# Reading an antibody interface on an HPt domain protein

The target is an HPt domain-containing protein from an unclassified Halobacteriovorax, and the sequence may cover just one domain. The site is a helical surface mixing charged and hydrophobic side chains, and the binder is an antibody Fv.

Target sequence: MEFKQPNIDEDLKEIIPAFIDNTQVDFEKFQLAYGDKDVEAMKHVCHTILGTAISYGFEELDEIVRNIKNLVDEGELDKIQEQNEVFKKYIEFISTKLKY

Starting Fv: VH: QVQLVQSGAEVKKPGASVKVSCKASGYNFNRYLMNWVRQAPGQGLEWMGLILPNSGSTNYAQKLQGRVTMTTDTSTSTAYMELRSLRSDDTAVYYCARDQLSFLEEYWGQGTLVTVSS VL: DIQMTQSPSSLSASVGDRVTITCKASQNIFSNLGWYQQKPGKAPKRLIYSADELDSGVPSRFSGSGSGTEFTLTISNLQPEDFATYYCQQDLGPKRTFGQGTKLEIK

The predicted pose of the binder on its target:
Amino acid sequence: MEFKQPNIDEDLKEIIPAFIDNTQVDFEKFQLAYGDKDVEAMKHVCHTILGTAISYGFEELDEIVRNIKNLVDEGELDKIQEQNEVFKKYIEFISTKLKY
Amino acid sequence: QVQLVQSGAEVKKPGASVKVSCKASGYNFNRYLMNWVRQAPGQGLEWMGLILPNSGSTNYAQKLQGRVTMTTDTSTSTAYMELRSLRSDDTAVYYCARDQLSFLEEYWGQGTLVTVSS
Amino acid sequence: DIQMTQSPSSLSASVGDRVTITCKASQNIFSNLGWYQQKPGKAPKRLIYSADELDSGVPSRFSGSGSGTEFTLTISNLQPEDFATYYCQQDLGPKRTFGQGTKLEIK
Repeated sequence: MEFKQPNIDEDLKEIIPAFIDNTQVDFEKFQLAYGDKDVEAMKHVCHTILGTAISYGFEELDEIVRNIKNLVDEGELDKIQEQNEVFKKYIEFISTKLKY
Repeated sequence: QVQLVQSGAEVKKPGASVKVSCKASGYNFNRYLMNWVRQAPGQGLEWMGLILPNSGSTNYAQKLQGRVTMTTDTSTSTAYMELRSLRSDDTAVYYCARDQLSFLEEYWGQGTLVTVSS
Repeated sequence: DIQMTQSPSSLSASVGDRVTITCKASQNIFSNLGWYQQKPGKAPKRLIYSADELDSGVPSRFSGSGSGTEFTLTISNLQPEDFATYYCQQDLGPKRTFGQGTKLEIK
């Protein structure tokens, strides 16, 4: 799976490391909520990520998490696992291959 | 440098409880999952559960549900594993391990021998 | 829970050999599999994550392959320090499961 480099505003570069760290923690919170089938916790985590991802230039993160949130909202928990694999790969991408 | 230093060996009687500590240093304690894994003498590895210090959220192995509690103290960067109603087959070396996103380096504590004997 | 079954339980090999160890999952775990090495009296050490990615500092003679339900660890050009017990571990979700282990002994 190939991901695009996000288009990060020069003025935001100083806060990107903290954003990545917080997003990694939010990813783990989602995994724990998903494992417990805790729908409200899953929604909360998705909302948190969606509140900042696009404004920091992370369009693909926004798309991935929005797809997951839609599945959660529709009660399609069986279908989340494949998108969750994409989510995991994206977190790996921003943690190891991000250029900014 | 990341280090996980566990509490010393313990000898317990059946029916007692044990609480093993794992003090972390060299990284942001709140950001990484802490796993607990045990190994009975001559046996394989058995995953016991994990905790995310940031939220206190846990997930336990099904067979240990009701007997295990994992906690953290963020002010001292220390994780704890308490196992209750001990039996002789709980005799094992207990490890803590920092596990966060598979692509990050894993770090293990030195292990804590817990012996349960009458 | 997801069960992980390793084969063989033990094997003997000589320095320089190529050995393979297989791990089967009871359900699709995609690529969510790690391989661990453990020497007597020591904590385990992860060698491979995500089925085929080498951890930092792990020699290239170690390789992993597979996806879905069947996975293989291959050790080429076996060295004296490679005689140990090997475990697979699935990490599809928050619950982890180890295989029962494979003891690799010097012939």

Every structure and outcome here reflects a computer model's view of the interface, and none is a laboratory measurement. Binder residues are marked VH or VL and numbered sequentially along each chain; unmarked residues are the target's. Each variant is compared with the parent sequence, the best design so far, and replaces it only if it improves on it.

## VH loops and the surface around F27 and K29

What follows from VH L101→F together with VL S31→D?

Prediction: The variant is predicted to bind better and becomes the parent sequence. VH F101 keeps leucine's contacts with Q24, F27 and I91 and adds E28. VL D31, where serine had no steady partner, forms a salt bridge with K89, though it lies near the like-charged E85. Either substitution could supply the gain.

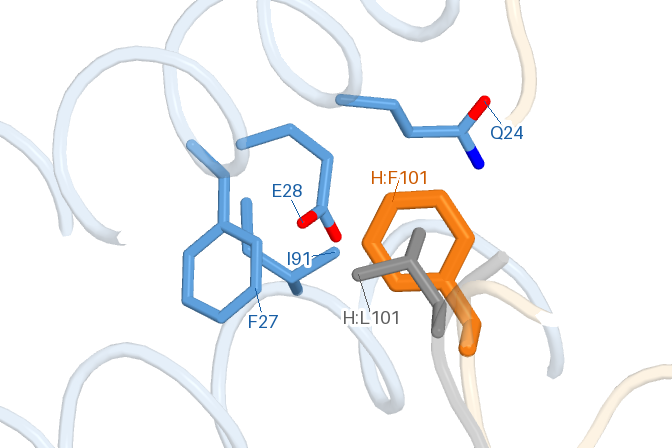
VH L101→F beside Q24, F27, E28 and I91, with the old side chain gray, the new one orange and target residues blue. The close-ups each come from a single predicted structure, whose polar contacts are dashed; a bond that most other predictions lack is treated as absent in the text.

What if VH F101→L comes with VH L50→F, VH S57→G and VL D91→S?

Prediction: The predicted effect is strongly negative. VH F50 settles against L32, which VH position 57 still only grazes, and VL S91 makes a backbone hydrogen bond to K88. VH L101, however, loses I91, a plausible part of the cost.

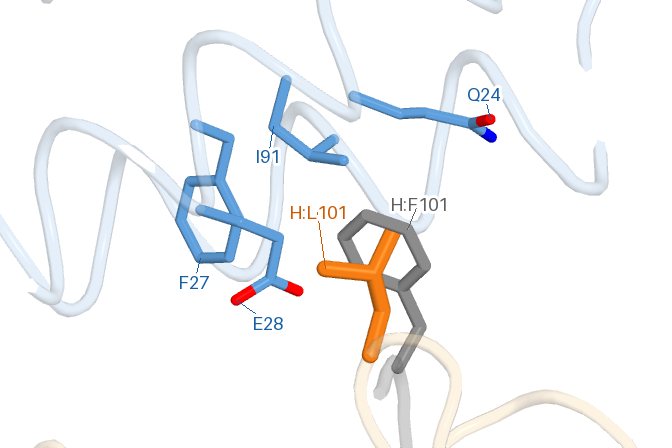
VH F101→L with Q24, F27, E28 and I91.

How does VH S55→D fare alone?

Prediction: It is predicted to stabilize the complex and is carried forward. Serine hardly reaches K29, whereas aspartate rests against it. A negative charge beside lysine probably helps, even without a modelled salt bridge.

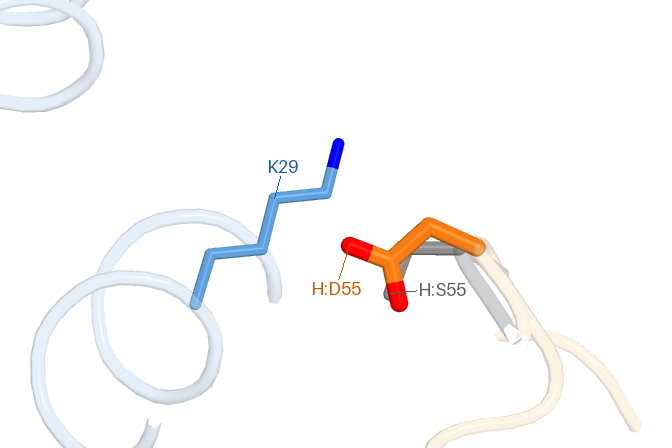
VH S55→D next to K29.

## CDR-L1 and the helix bearing E85

Suppose VL N32→R is paired with VH L50→F?

Prediction: The pair is predicted to bind far worse. No reliable pose emerges, so the new contacts are unknown. VL N32 had hydrogen-bonded to E85 and K88, and a long cation may fit poorly there. VH F50, replacing a leucine at the edge of L32, may also contribute.

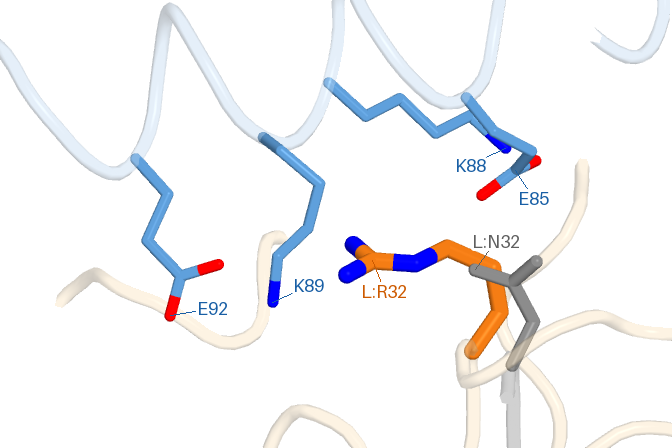
VL N32→R with E85, K88, K89 and E92.

Does VL F30→Y matter?

Prediction: Predicted binding is essentially unchanged, so the parent sequence stays. Both rings lie against Q81, E82 and E85, and the hydroxyl appears to add little.

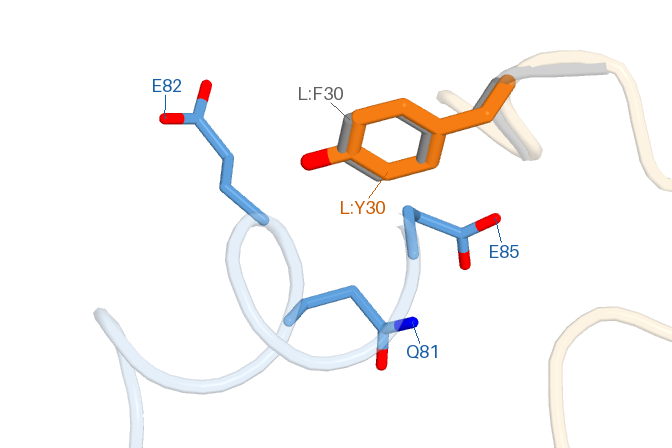
VL F30→Y beside Q81, E82 and E85.

## CDR-H2 and CDR-H3

What about VH D55→E with VH F101→Y?

Prediction: This variant is predicted to bind more weakly. VH E55 gains a salt bridge to K29, but VH Y101 trades Q24, E28 and I91 for K88, keeping only F27. Its hydroxyl may suit this partly hydrophobic patch poorly.

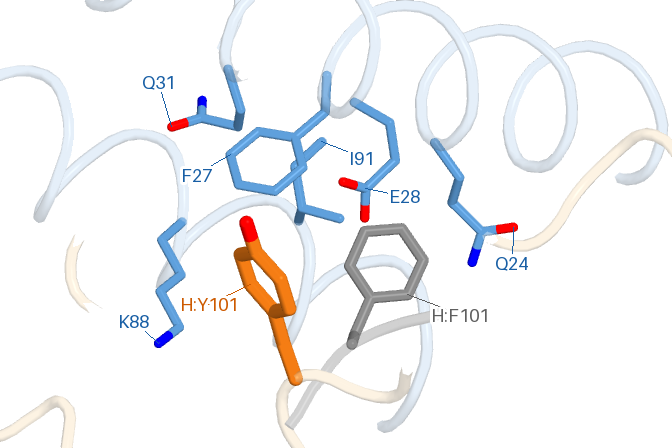
VH F101→Y among Q24, F27, E28, K88 and I91.

And VH N54→L with VH F101→V?

Prediction: The predicted effect is negative. VH L54 loses asparagine's hydrogen bond to K29 and most of its contact with V25. The smaller VH V101 loses Q24, though it gains a backbone hydrogen bond to E28. VH D55 also slips off K29, so several losses may contribute.

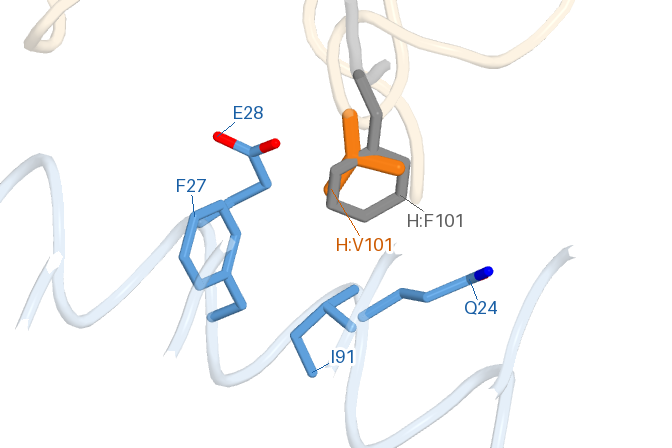
VH F101→V with Q24, F27, E28 and I91.

How does the interface take VH L52→I and VH S57→T?

Prediction: They are predicted to destabilize the complex. VH I52 keeps L32 and adds K29, while VH position 57 still just brushes L32. Elsewhere VH D55 gains a salt bridge to K29 and VH R31 loses V25. These contacts do not clearly explain the decline.

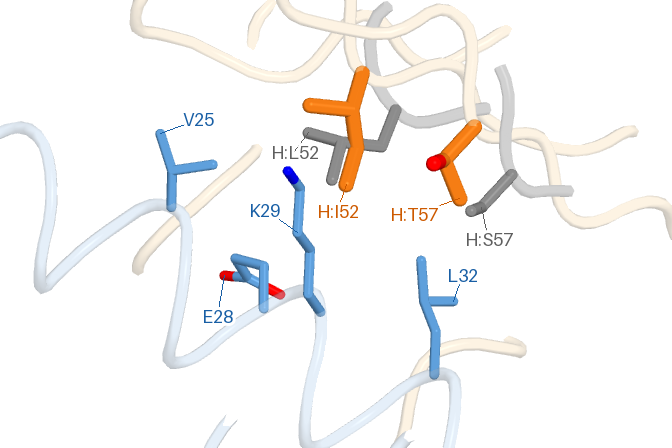
VH L52→I and VH S57→T near V25, E28, K29 and L32.

## CDR-L3 and the margins of CDR-H3

What comes of combining VH N59→Y, VH S102→D, VL Y49→Q and VL L92→M?

Prediction: The combination is predicted to bind much more weakly. VH Y59 gains packing against G35 and D36, VH D102 skims T96, and VL M92 keeps Q81. VL Q49 loses a faint contact with E92, and VL E53 now sits near that acid. Repulsion is possible, but no cause is isolated.

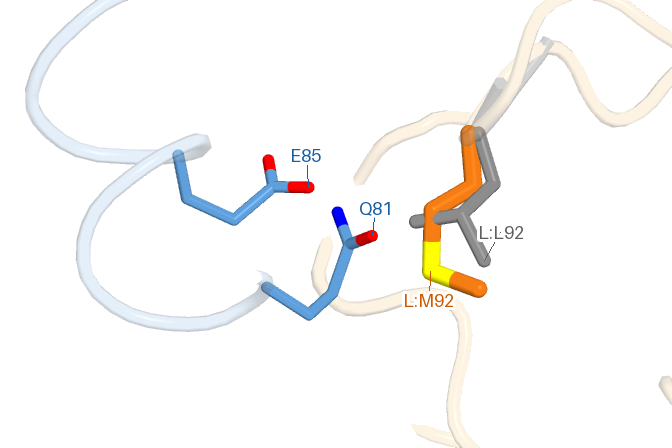
VL L92→M with Q81 and E85.

What does VH L104→G do?

Prediction: The predicted effect is neutral, and the variant is set aside. Neither residue holds a steady target contact. Nearby, VH F101 loses F27 and E28 and VH F103 loses I91, while VH S102 gains F27 and VH L52 gains K29, perhaps in compensation.

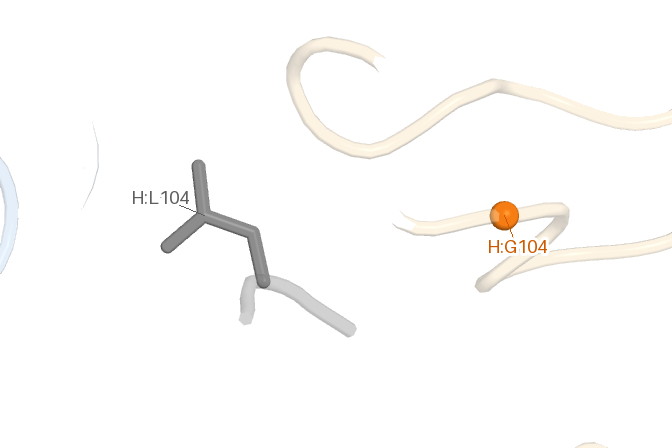
VH L104→G, with the old binder laid onto the new pose and no target residue close enough to draw.

How about VL P94→L?

Prediction: It is predicted to destabilize the complex severely. Proline sits against G35, whereas leucine reaches toward Q31 and L32, and VH F101 loses Q24, E28 and I91. The compact, rigid proline probably helps seat the whole Fv.

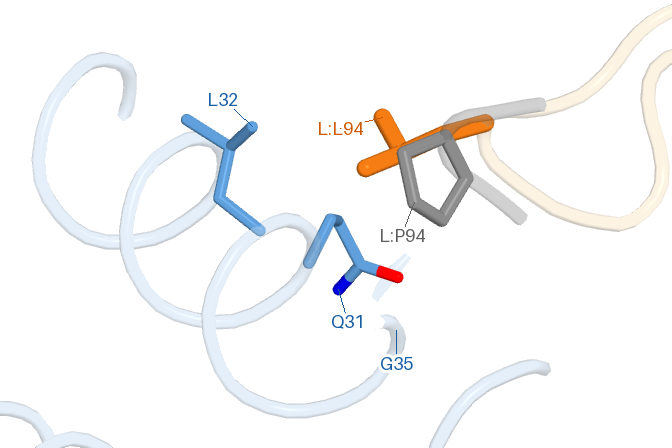
VL P94→L beside Q31, L32 and G35.

## Contacts across both helices

What happens with VH N54→E, VH D55→T, VL N32→T and VL D91→N?

Prediction: The variant is predicted to bind far worse. VH E54 gives up the hydrogen bond to K29, and VL T32 those to E85 and K88; VH R31 also loses its salt bridge with D21. VH T55 still meets K29 and VL N91 gains a backbone hydrogen bond to K88, apparently too little in return.

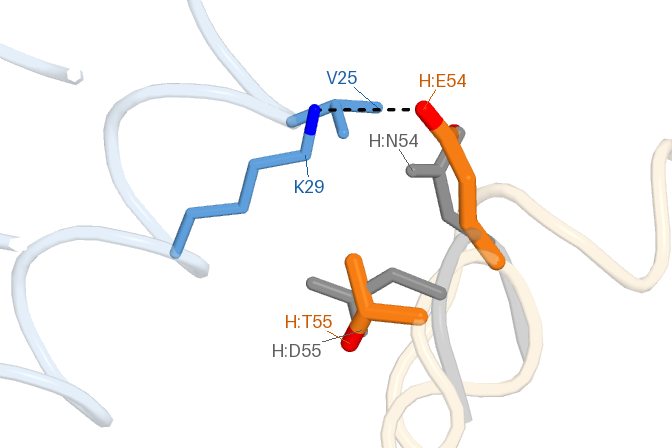
VH N54→E and VH D55→T with V25 and K29.

Where do VH R31→N, VH L33→A, VH Q100→S and VL D91→T lead?

Prediction: Their predicted effect is negative. VH N31 keeps V25 but lacks the salt bridge to D21, and VH A33 scarcely reaches E28. VH S100 adds a hydrogen bond to E28, while VL position 91 stays marginal to K88. The shorter side chains may sacrifice too much packing.

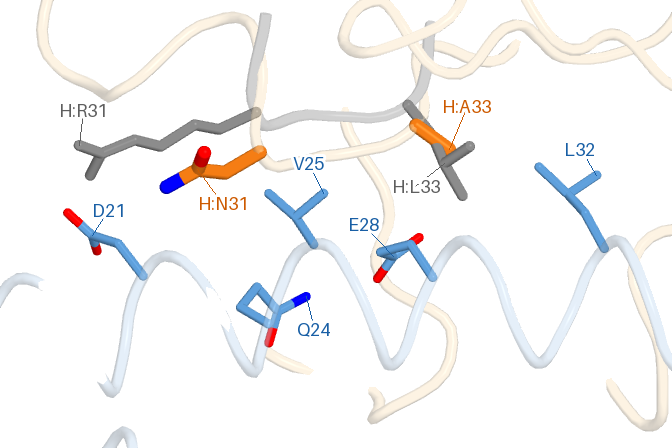
VH R31→N and VH L33→A near D21, Q24, V25, E28 and L32.

What of VH L33→F, VH T58→S, VH F103→L and VL D91→R?

Prediction: This set is predicted to bind much more weakly. VH F103 had covered I91, E92, S95 and T96, and leucine retains only S95. VL R91 loses touch with K88, whose charge may repel it. VH F33 adds L32, which VH position 58 still only skims.

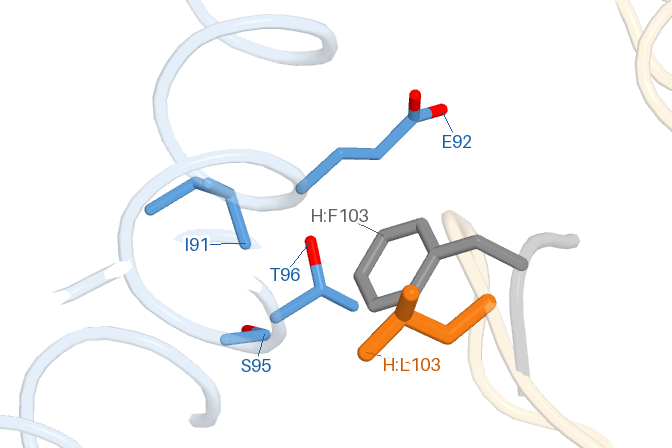
VH F103→L with I91, E92, S95 and T96.

Do VH D55→N and VL L92→A shift the balance?

Prediction: The pair is predicted to bind worse. VH N55 still meets K29 but lacks the complementary charge, and VL A92 only brushes Q81, where leucine packed. Either loss could matter.

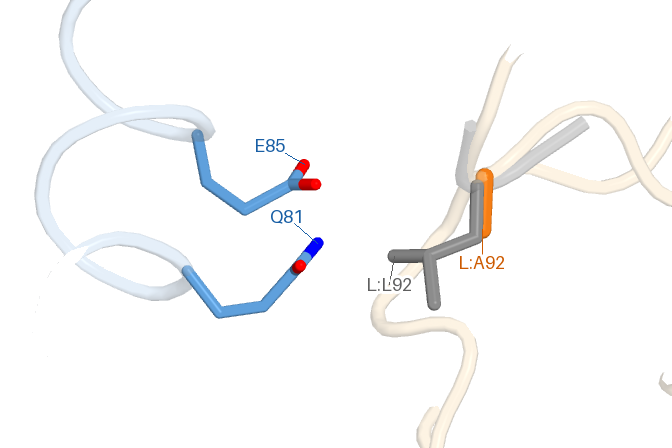
VL L92→A beside Q81 and E85.

## Around D21, K88 and E92

What results from VH R31→I, VH S102→G, VH L104→G and VL F30→Y?

Prediction: The variant is predicted to bind more tightly, and all four substitutions enter the parent sequence. VH I31 covers D21 and V25 without arginine's salt bridge, while VH N28 gains a hydrogen bond to D21. VH G102 makes a new backbone hydrogen bond to K88, and VH F103 shifts from I91 and S95 onto K88, perhaps because glycine frees the loop.

VH G104 still has no steady partner, and VL Y30 keeps the same ones. Both were neutral alone, which points to the other substitutions or to a joint effect.

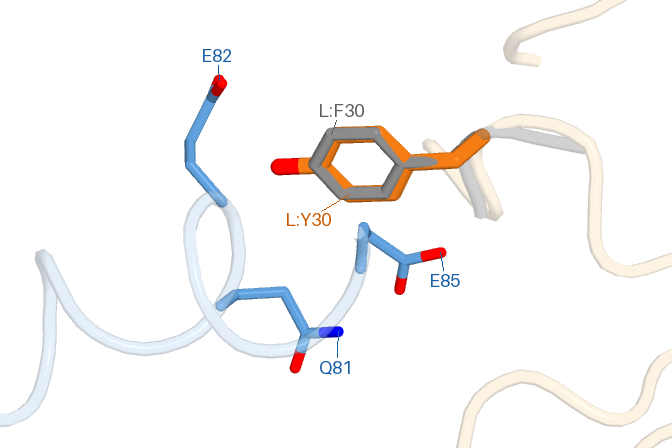
VL F30→Y against Q81, E82 and E85.

What does the framework substitution VL Y49→R bring?

Prediction: Predicted binding stays about level, so tyrosine is retained. A salt bridge replaces its hydrogen bond to E92, and VH I31 and VH Y32 pick up Q24. Lost hydrogen bonds from VL S50 to K89 and VL D91 to K88 may offset those gains.

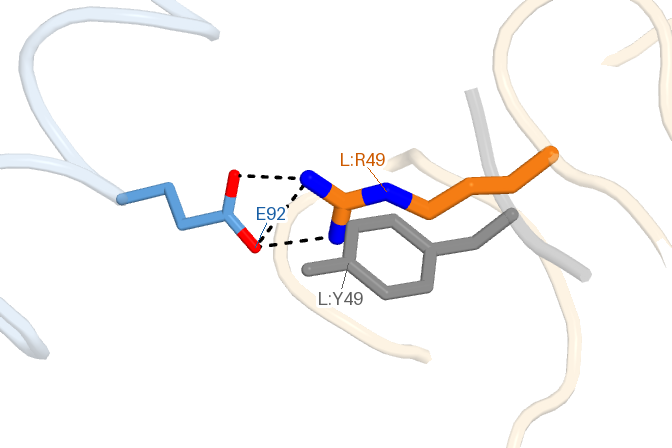
VL Y49→R next to E92.

## The whole interface

The best design carries VH R31→I, VH S55→D, VH L101→F, VH S102→G, VH L104→G, VL F30→Y and VL S31→D. It is predicted to bind far better than the starting Fv, with a confidently modelled interface.

Final Fv: VH: QVQLVQSGAEVKKPGASVKVSCKASGYNFNIYLMNWVRQAPGQGLEWMGLILPNDGSTNYAQKLQGRVTMTTDTSTSTAYMELRSLRSDDTAVYYCARDQFGFGEEYWGQGTLVTVSS VL: DIQMTQSPSSLSASVGDRVTITCKASQNIYDNLGWYQQKPGKAPKRLIYSADELDSGVPSRFSGSGSGTEFTLTISNLQPEDFATYYCQQDLGPKRTFGQGTKLEIK

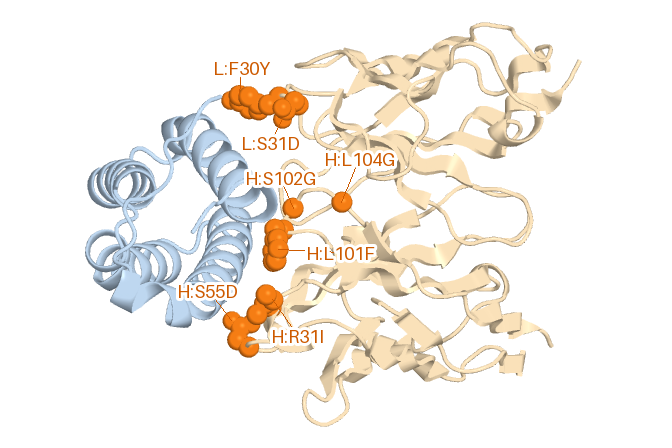
The final complex, with the target pale blue, the binder pale orange and side chains that differ from the start as orange spheres.

The predictions favor phenylalanine at VH 101, against Q24, E28 and I91, and at VH 103, against K88 and E92. Around these rings they favor polar or acidic partners for the target's lysines: VH N54 and VH D55 for K29, VL N32, VL D91 and the VH G102 backbone for K88, and VL D31 for K89. At the rim, they favor VL P94 against G35 and leucines at VH 33, VH 52 and VL 92, while VL 30 accepts phenylalanine or tyrosine.

They disfavor leucine at VL 94 and, on the weaker evidence of combined substitutions, shrinking the central rings, tyrosine at VH 101, replacing the hydrogen-bonding asparagines, or placing arginine near K88. An added salt bridge is no guarantee of tighter predicted binding.